The target was a bacterial SinR-like protein.

Target sequence: MRKAYAINYDLSAPNRDYAGLYEAIKSYPGWWHYLESTWLIAADSTPSQIWEKLKPHIDDNDSLLIIEVRNNVSGWLPKKAWEWIRKNVPD

Starting minibinder sequence: SKEQKKLIKELLSKMNEKEKAAFYKAKHRLVEFAYSNEAEELSEEEQKEAKLKIIVKAAKEHGIKDPKIFAKFAKALGLDDPELVKKYAKYLQ

This is the structural model for those sequences.
């Protein structure tokens, strides 16, 4: 069943190239990146499966959270950011 | 690039720890920006300005007040546009 998740992180390794993390996040059927350290994704995967895919791309001193989300939201975002949420995040 | 990597290495060798931290933060945020929806939606000129805002914010967060250091960051990160660099250096205050 396709669900929506927020992915939030703090990345602190000074010499680490995090491009692999971003590529892994963008590999999901839907992705959204209109905030610095916050992404949304649409995926058929569980949080544990998402974590296993992302885990190789961060260091022990980094933090990363994957949390399921529903379309009960407010904010101040560009129109295209809201259009994605309406389309991809379940009520 | 190999040329850009050499410039970065030389620049880092002359920086104190505060300046190195600011530079790495800026570099990481620029890579992250490159993968954003915003980067896909902005014109080339708008992207230059967004990238300079990222660099100056990282510098300011780390207490960097010298516009020459900001200019060196921008050049090393591929943003060698003197007029735009001068524009955004004002935000170091």
């Amino acid at each position: 069943m396709r669900k929506a998740y927020a992915i939030n992180y703090d990345l602190s390794a000074p010499n680490r190239d995090y491009a692999g993390l971003y590529e892994a996040i963008k590999s999901y059927p839907g992705w959204w990146h209109y905030l610095e350290s916050t992404w949304l994704i649409a995926a058929d995967s569980t949080p544990s499966q998402i974590w296993e895919k992302l885990k190789p791309h961060i260091d022990d001193n980094d933090s990363l959270l994957i949390i399921e989300v529903r379309n009960n939201v407010s904010g101040w975002l560009p129109k295209k950011a809201w259009e994605w949420i309406r389309k991809n995040v379940p009520d | 690039s190999k040329e850009q990597k050499k410039l970065i290495k030389e620049l880092l060798s002359k920086m104190n720890e505060k300046e190195k931290a600011a530079f790495y933060k800026a570099k990481h945020r620029l890579v992250e920006f490159a993968y954003s929806n915003e980067a896909e939606e902005l014109s080339e000129e708008e992207q230059k300005e967004a990238k300079l805002k990222i660099i100056v914010k990282a510098a300011k967060e780390h207490g960097i007040k010298d516009p020459k250091i900001f200019a060196k960051f921008a050049k090393a990160l591929g943003l060698d546009d003197p007029e735009l660099v001068k524009k955004y250096a004002k935000y170091l205050q």

Every structure described here, and every gain, loss or tie, was computed rather than measured.

The first candidate, with the binder mutation His28→Tyr, scored above the starting design. In the binder's second helix, His28 had rested on target Pro14 and hydrogen-bonded to the backbone of target Ala13, Pro14 and Arg16. Tyrosine gave up those contacts, lying instead against target Leu11 and Glu36 and hydrogen-bonding to Ser37. Its longer, hydroxyl-tipped side chain may have been better suited to bridging the two target loops. Nearby, binder Glu32 gained hydrogen bonds to target Tyr22 and His33, although binder Tyr35, Ser36 and Asn37 lost some packing. This candidate became the parent, the design on which further mutations were made.

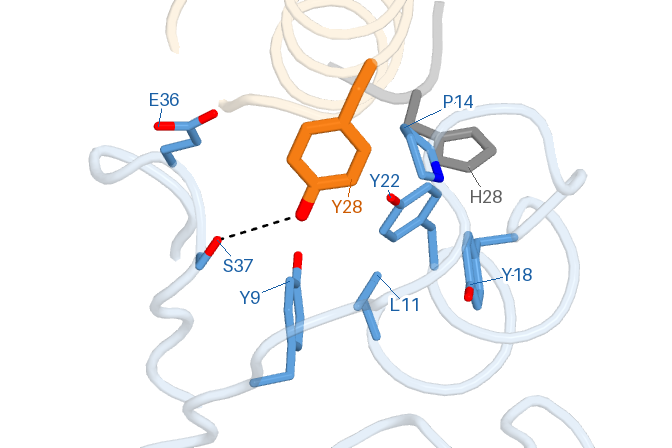
His28→Tyr, with the old side chain in gray, the new one in orange, and target residues including Leu11, Pro14, Glu36 and Ser37 in blue. Dashes in these pictures mark polar contacts in a single prediction; the discussion ignores those that don't recur across predictions.

Tyr35→Ile/Asn37→Phe was predicted to diminish binding sharply. In the parent, Tyr35 of the second helix lay among target Ala19, Tyr22, Glu23 and Trp39. Asn37, at the start of the third helix, nestled against target Trp31, Trp32 and Tyr34 and hydrogen-bonded to the backbone of His33. The candidate could not be placed reliably on the target. Losing either the broad ring or the polar amide could have been responsible, and the pair was discarded.

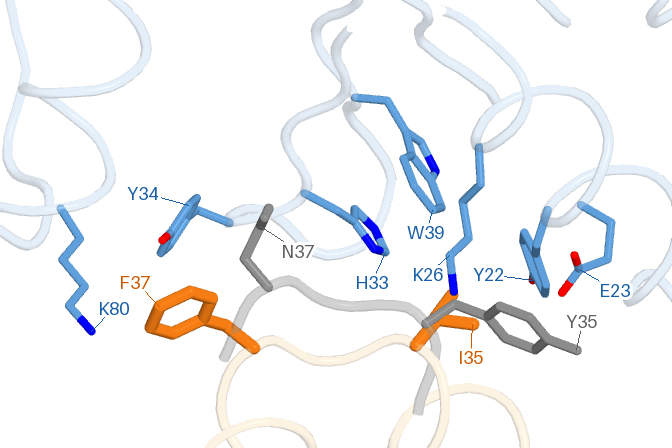
Tyr35→Ile/Asn37→Phe beside target Tyr22, Glu23, His33, Tyr34 and Trp39.

With Tyr24→Phe/Tyr28→Arg, both in the second helix, predicted binding was weaker than the parent's. Phe24 kept the tyrosine's packing against target Pro14 and Asn15. Arg28 left target Glu36 and Ser37 to lie on Tyr18 and hydrogen-bond to the backbone of Leu11 and Ala13. Meanwhile binder Glu32 lost its hydrogen bonds to target Tyr9 and His33 and sat close to the like charge of Glu36. The contacts pointed toward position 28, though this candidate alone could not separate the mutations. Neither was kept.

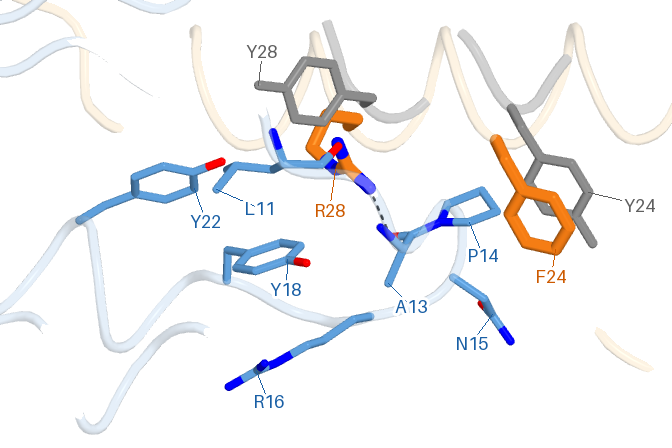
Tyr24→Phe/Tyr28→Arg with target Leu11, Ala13, Pro14, Asn15 and Tyr18.

Asn37→Gln scored far below the parent and was dropped. Glutamine retained the amide and added only a methylene group, yet no dependable binding mode emerged. Asparagine had met the backbone of target His33 through both its main chain and its side chain. With the two backbones held that close, a longer side chain probably could not bring its amide back to the same spot.

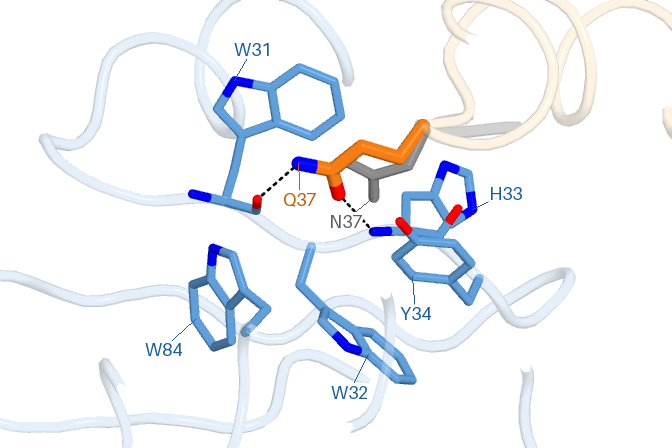
Asn37→Gln near target Trp31, Trp32, His33 and Tyr34.

The modelled interaction got much weaker with Glu32→Pro, so the parent stood. From the second helix, Glu32 had hydrogen-bonded to target Tyr9, Tyr22 and His33 while packing against them and Glu36. Proline's side chain could form none of those bonds, and its lack of a backbone NH may also have distorted the helix. The predicted complex was too uncertain to distinguish these effects.

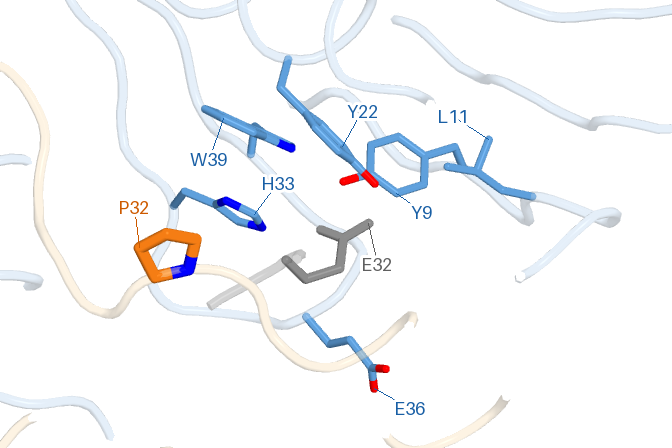
Glu32→Pro laid onto the parent's pose, with target Tyr9, Tyr22, His33 and Glu36.

Glu32→Asp scored about level with the parent. The shorter acid kept the hydrogen bond to target His33 and the packing against Glu36, but no longer reached Tyr9 or Tyr22. Binder Asn37 gained packing against target His33, while binder Tyr35 lost its backbone hydrogen bond to that residue. The tie suggested that the bonds to the target tyrosines were dispensable as long as a carboxylate still engaged the histidine. Glutamate was retained.

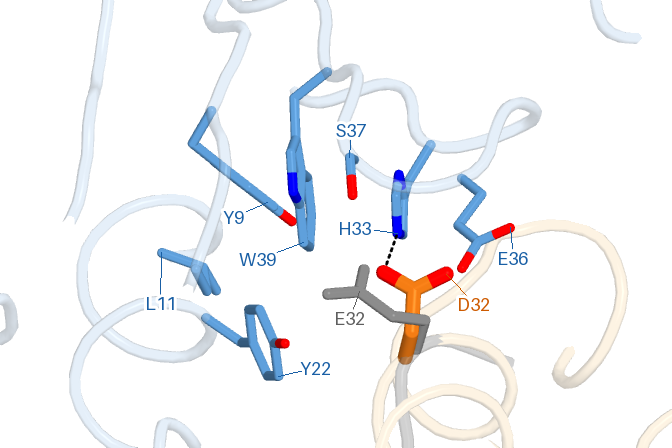
Glu32→Asp among target Tyr9, Tyr22, His33 and Glu36.

Tyr28→Glu was inferior by the score and was set aside. It removed the ring that had lain against target Leu11 and Glu36, along with the hydrogen bond to Ser37, and no trustworthy arrangement of the chains was found. An added negative charge beside target Glu36, with binder Glu32 only a helical turn away, was plausibly repulsive.

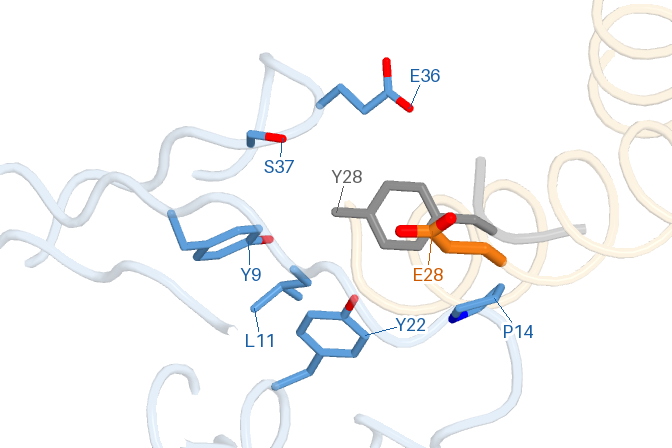
Tyr28→Glu with target Leu11, Pro14, Glu36 and Ser37.

For Glu32→Arg/Glu40→Lys, predicted binding was far weaker. In the parent's third helix, Glu40 had formed a salt bridge with target Lys26 and leaned on Trp31, so lysine would have set two positive charges face to face. Arginine at 32 would have put a long cation where a carboxylate had bonded to target Tyr9, Tyr22 and His33. The candidate's own contacts could not be established, and neither charge reversal could be blamed individually. Both were rejected.

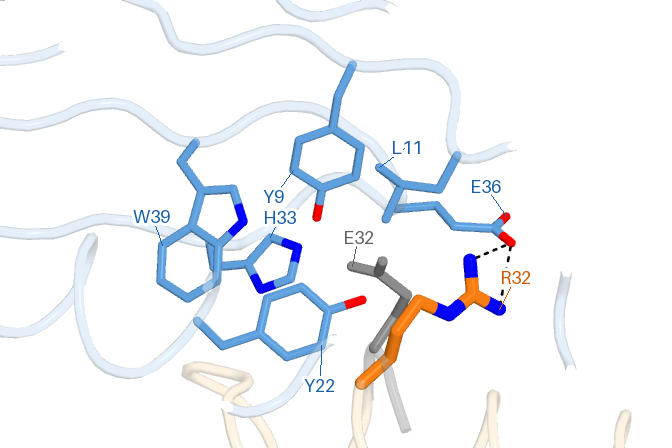
The Glu32→Arg mutation near target Tyr9, Tyr22, His33 and Glu36.

Asn37→Tyr was predicted to diminish binding greatly and was not kept. The neighboring target Trp31, Trp32 and Tyr34 might have seemed good partners for another ring, but the model found no convincing fit. As with glutamine, the likely difficulty was a side chain too large to preserve the close pairing with the backbone of target His33.

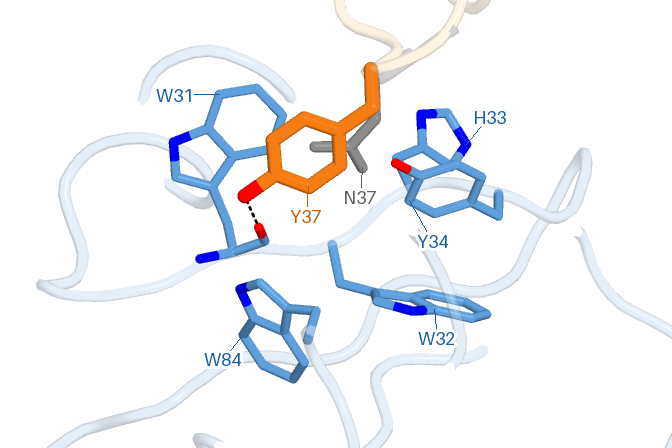
Asn37→Tyr beside target Trp31, Trp32, His33 and Tyr34.

Tyr35→Met/Glu41→Tyr scored well below the parent, a large loss that ruled it out. Flexible methionine replaced the ring that had covered target Ala19, Tyr22 and Trp39. In the third helix, tyrosine replaced a glutamate that had hydrogen-bonded to target Tyr34 and touched Lys80. The new contacts were unresolved. Both candidates lacking Tyr35 had fared badly, hinting that its ring mattered, but each had carried a second mutation.

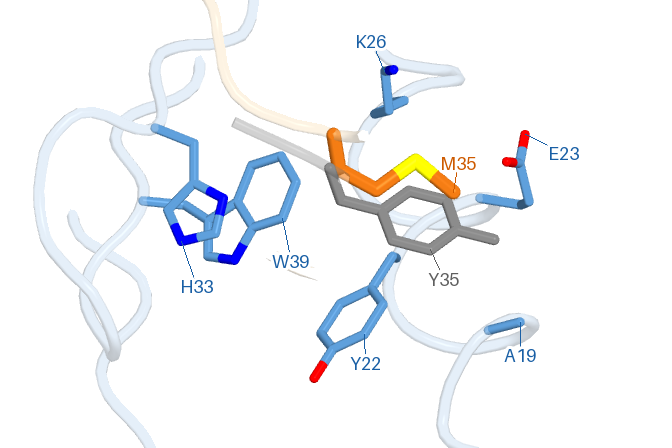
The Tyr35→Met mutation with target Ala19, Tyr22, Glu23 and Trp39.

Asp80→Glu left predicted binding essentially unchanged. This position lay in a binder loop, and neither acid made lasting contact with the target. Little effect was to be expected from a swap that preserved charge away from the interface, and the parent kept its aspartate.

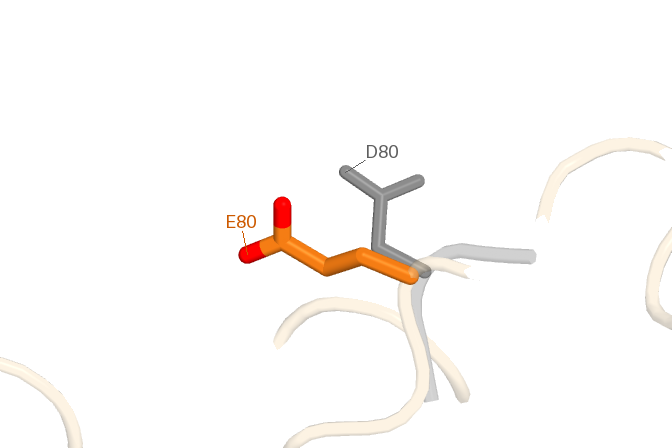
Asp80→Glu, with no target residue close enough to be drawn.

On its own, Tyr28→Arg was inferior to the parent by the score. Arginine again traded the contacts with target Glu36 and Ser37 for packing against Tyr18, this time bonding to the backbone of Leu11, Ala13 and Pro14. Binder Glu32 again lost its hold on target Tyr9 and His33 and sat near the charge of Glu36. Arginine was thus enough to cause a loss without Phe24, and its bonds to the loop apparently did not repay what was given up. Tyr28 stayed.

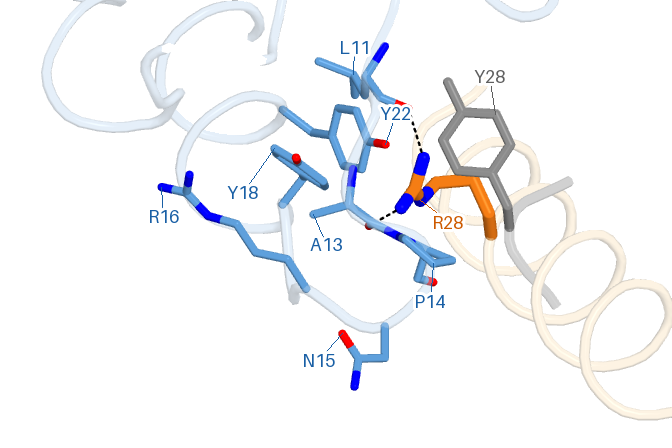
Tyr28→Arg alongside target Leu11, Ala13, Pro14 and Tyr18.

Asn37→Leu made the modelled interaction much weaker and was discarded. Leucine was close to asparagine in size and branching, but its side chain could not hydrogen-bond to the backbone of target His33. No reliable complex was obtained. Together with the glutamine result, this suggested that the site needed both polarity and short reach.

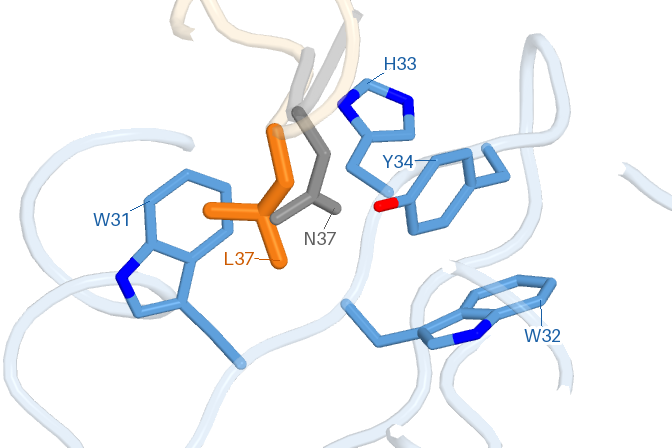
Asn37→Leu superimposed on the parent's pose, with target Trp31, Trp32, His33 and Tyr34.

The candidate carrying Asn37→Tyr/Glu41→Arg was far inferior by the score, leaving the parent in place. Its position on the target was uncertain. Arginine removed the acid that had bonded to target Tyr34 and would have brought positive charge near Lys80. However, Asn37→Tyr alone had already produced a large loss, so the result said little about position 41 except that arginine offered no rescue.

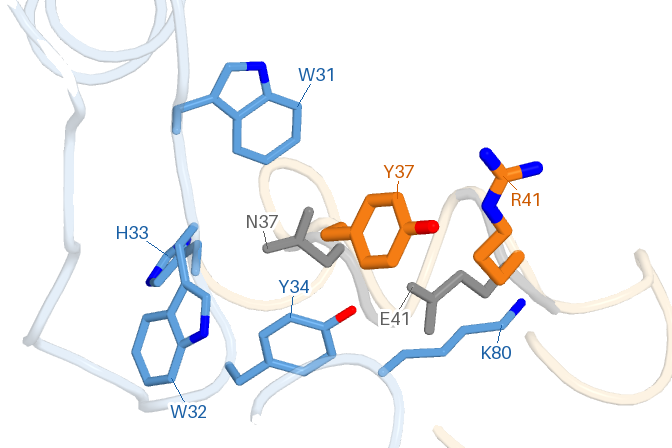
Asn37→Tyr/Glu41→Arg laid onto the parent's pose, near target Trp31, His33, Tyr34 and Lys80.

Predicted binding was weaker with Arg29→Lys, in the second helix. Lysine preserved the salt bridge to target Glu36 but not arginine's packing against it. Binder Glu32 lost its hydrogen bonds to target Tyr22 and His33 and came close to the like charge of Glu36. Those changes may have outweighed the new packing of binder Tyr28 on target Tyr18 and of binder Tyr35 on target Lys26. The mutation was not carried forward.

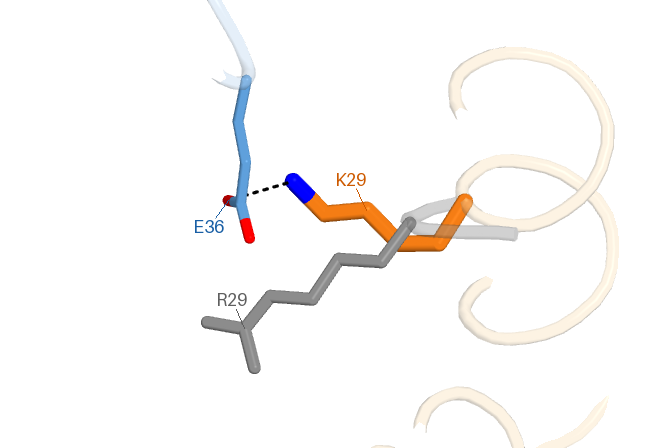
Arg29→Lys next to target Glu36.

Tyr28→Met scored below the parent and was dropped. Methionine only grazed target Leu11, Pro14, Tyr18 and Tyr22, and it had no hydroxyl to offer Ser37. Binder Glu32 and Tyr35 both lost hydrogen bonds to target His33. Tyrosine had now outscored histidine, arginine, glutamate and methionine here, perhaps because only it combined a rigid packing surface with a polar tip that reached target Ser37.

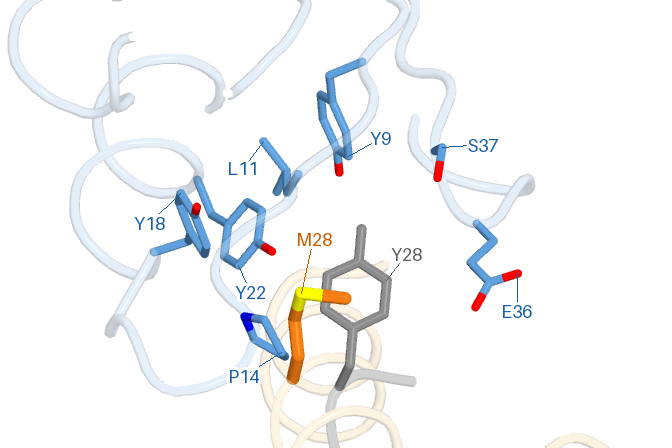
Tyr28→Met among target Leu11, Pro14, Tyr18, Tyr22 and Ser37.

Arg29→Ser was predicted to boost binding. Serine replaced arginine's salt bridge and packing with a hydrogen bond to the same target residue, Glu36, and binder Lys25, one helical turn away, took over the salt bridge. Binder Glu38 also gained packing against target Tyr34, while binder Tyr35 lost touch with target Glu23. Unlike arginine or lysine, the small serine may have left room for two binder residues to engage the target's carboxylate together. This candidate became the parent.

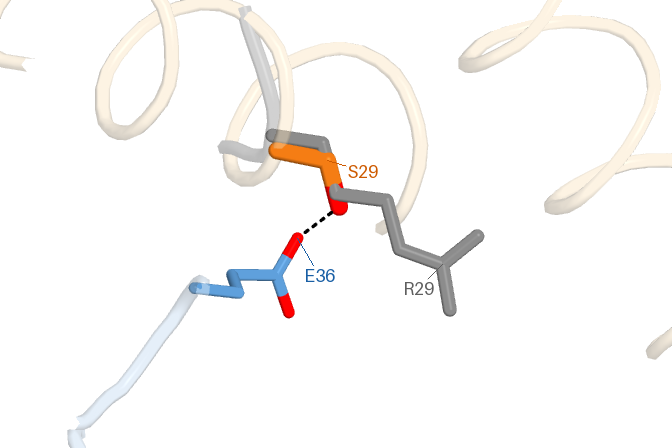
Arg29→Ser next to target Glu36.

Lys27→Arg/Glu41→Phe was superior to that new parent by the score. In the second helix, Lys27 had made no persistent contact, whereas arginine hydrogen-bonded to target Asn15 and the backbone of Pro14. Phe41 gave up glutamate's hydrogen bond to target Tyr34 but still lay against Tyr34 and Lys80. The guanidinium group plausibly suited the loop's exposed acceptors, and the phenyl ring the target's tyrosine ring and lysine stalk. Neither mutation was tested alone, so the gain belonged to the pair, and both were kept.

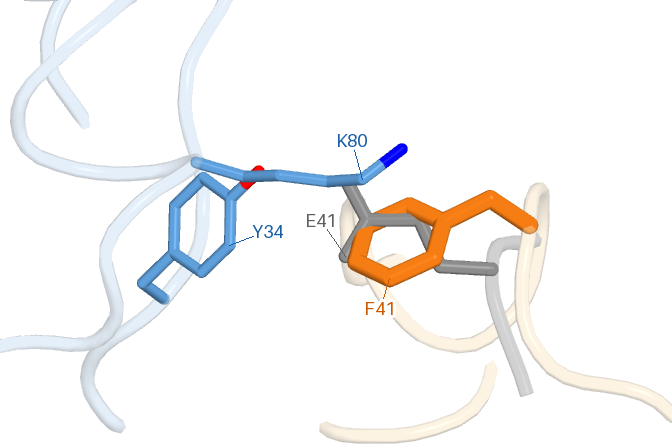
The Glu41→Phe mutation with target Tyr34 and Lys80.

The best design overall carried Lys27→Arg/His28→Tyr/Arg29→Ser/Glu41→Phe. It scored far above the starting design, and its interface was predicted with confidence.

Final sequence: SKEQKKLIKELLSKMNEKEKAAFYKARYSLVEFAYSNEAEFLSEEEQKEAKLKIIVKAAKEHGIKDPKIFAKFAKALGLDDPELVKKYAKYLQ

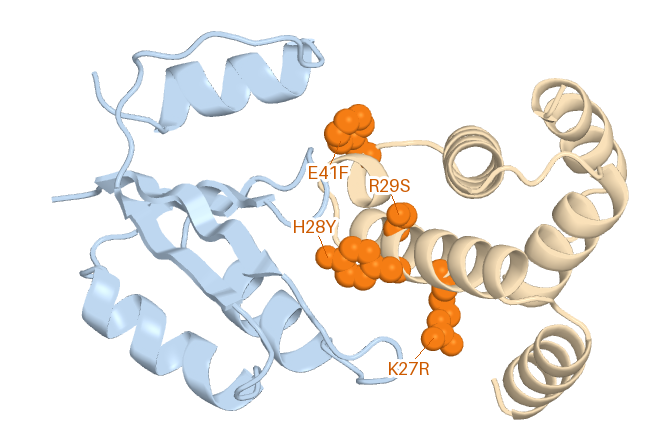
The whole final complex, with the target in pale blue, the binder in pale orange and the side chains that differ from the start as orange spheres.

Taken together, the predictions favored a binder that used its second and third helices to grip the target from Trp31 to Ser37. The clearest preference was for asparagine at binder position 37, paired with the backbone of target His33. Position 28 favored tyrosine, reaching target Glu36 and Ser37, and position 32 accepted either acid as a partner for target His33. At position 29, a small polar serine did best, sharing target Glu36 with binder Lys25. Less certain, because they were tested only in pairs, were an aromatic ring at 35 against target Tyr22 and Trp39, an acid at 40 facing target Lys26, arginine at 27 for target Pro14 and Asn15, and phenylalanine at 41 against target Tyr34 and Lys80. The predictions disfavored longer or nonpolar side chains at 37, proline at 32, reversing the charges at 32 and 40 together, lysine at 29, and flexible or charged replacements for the tyrosine at 28.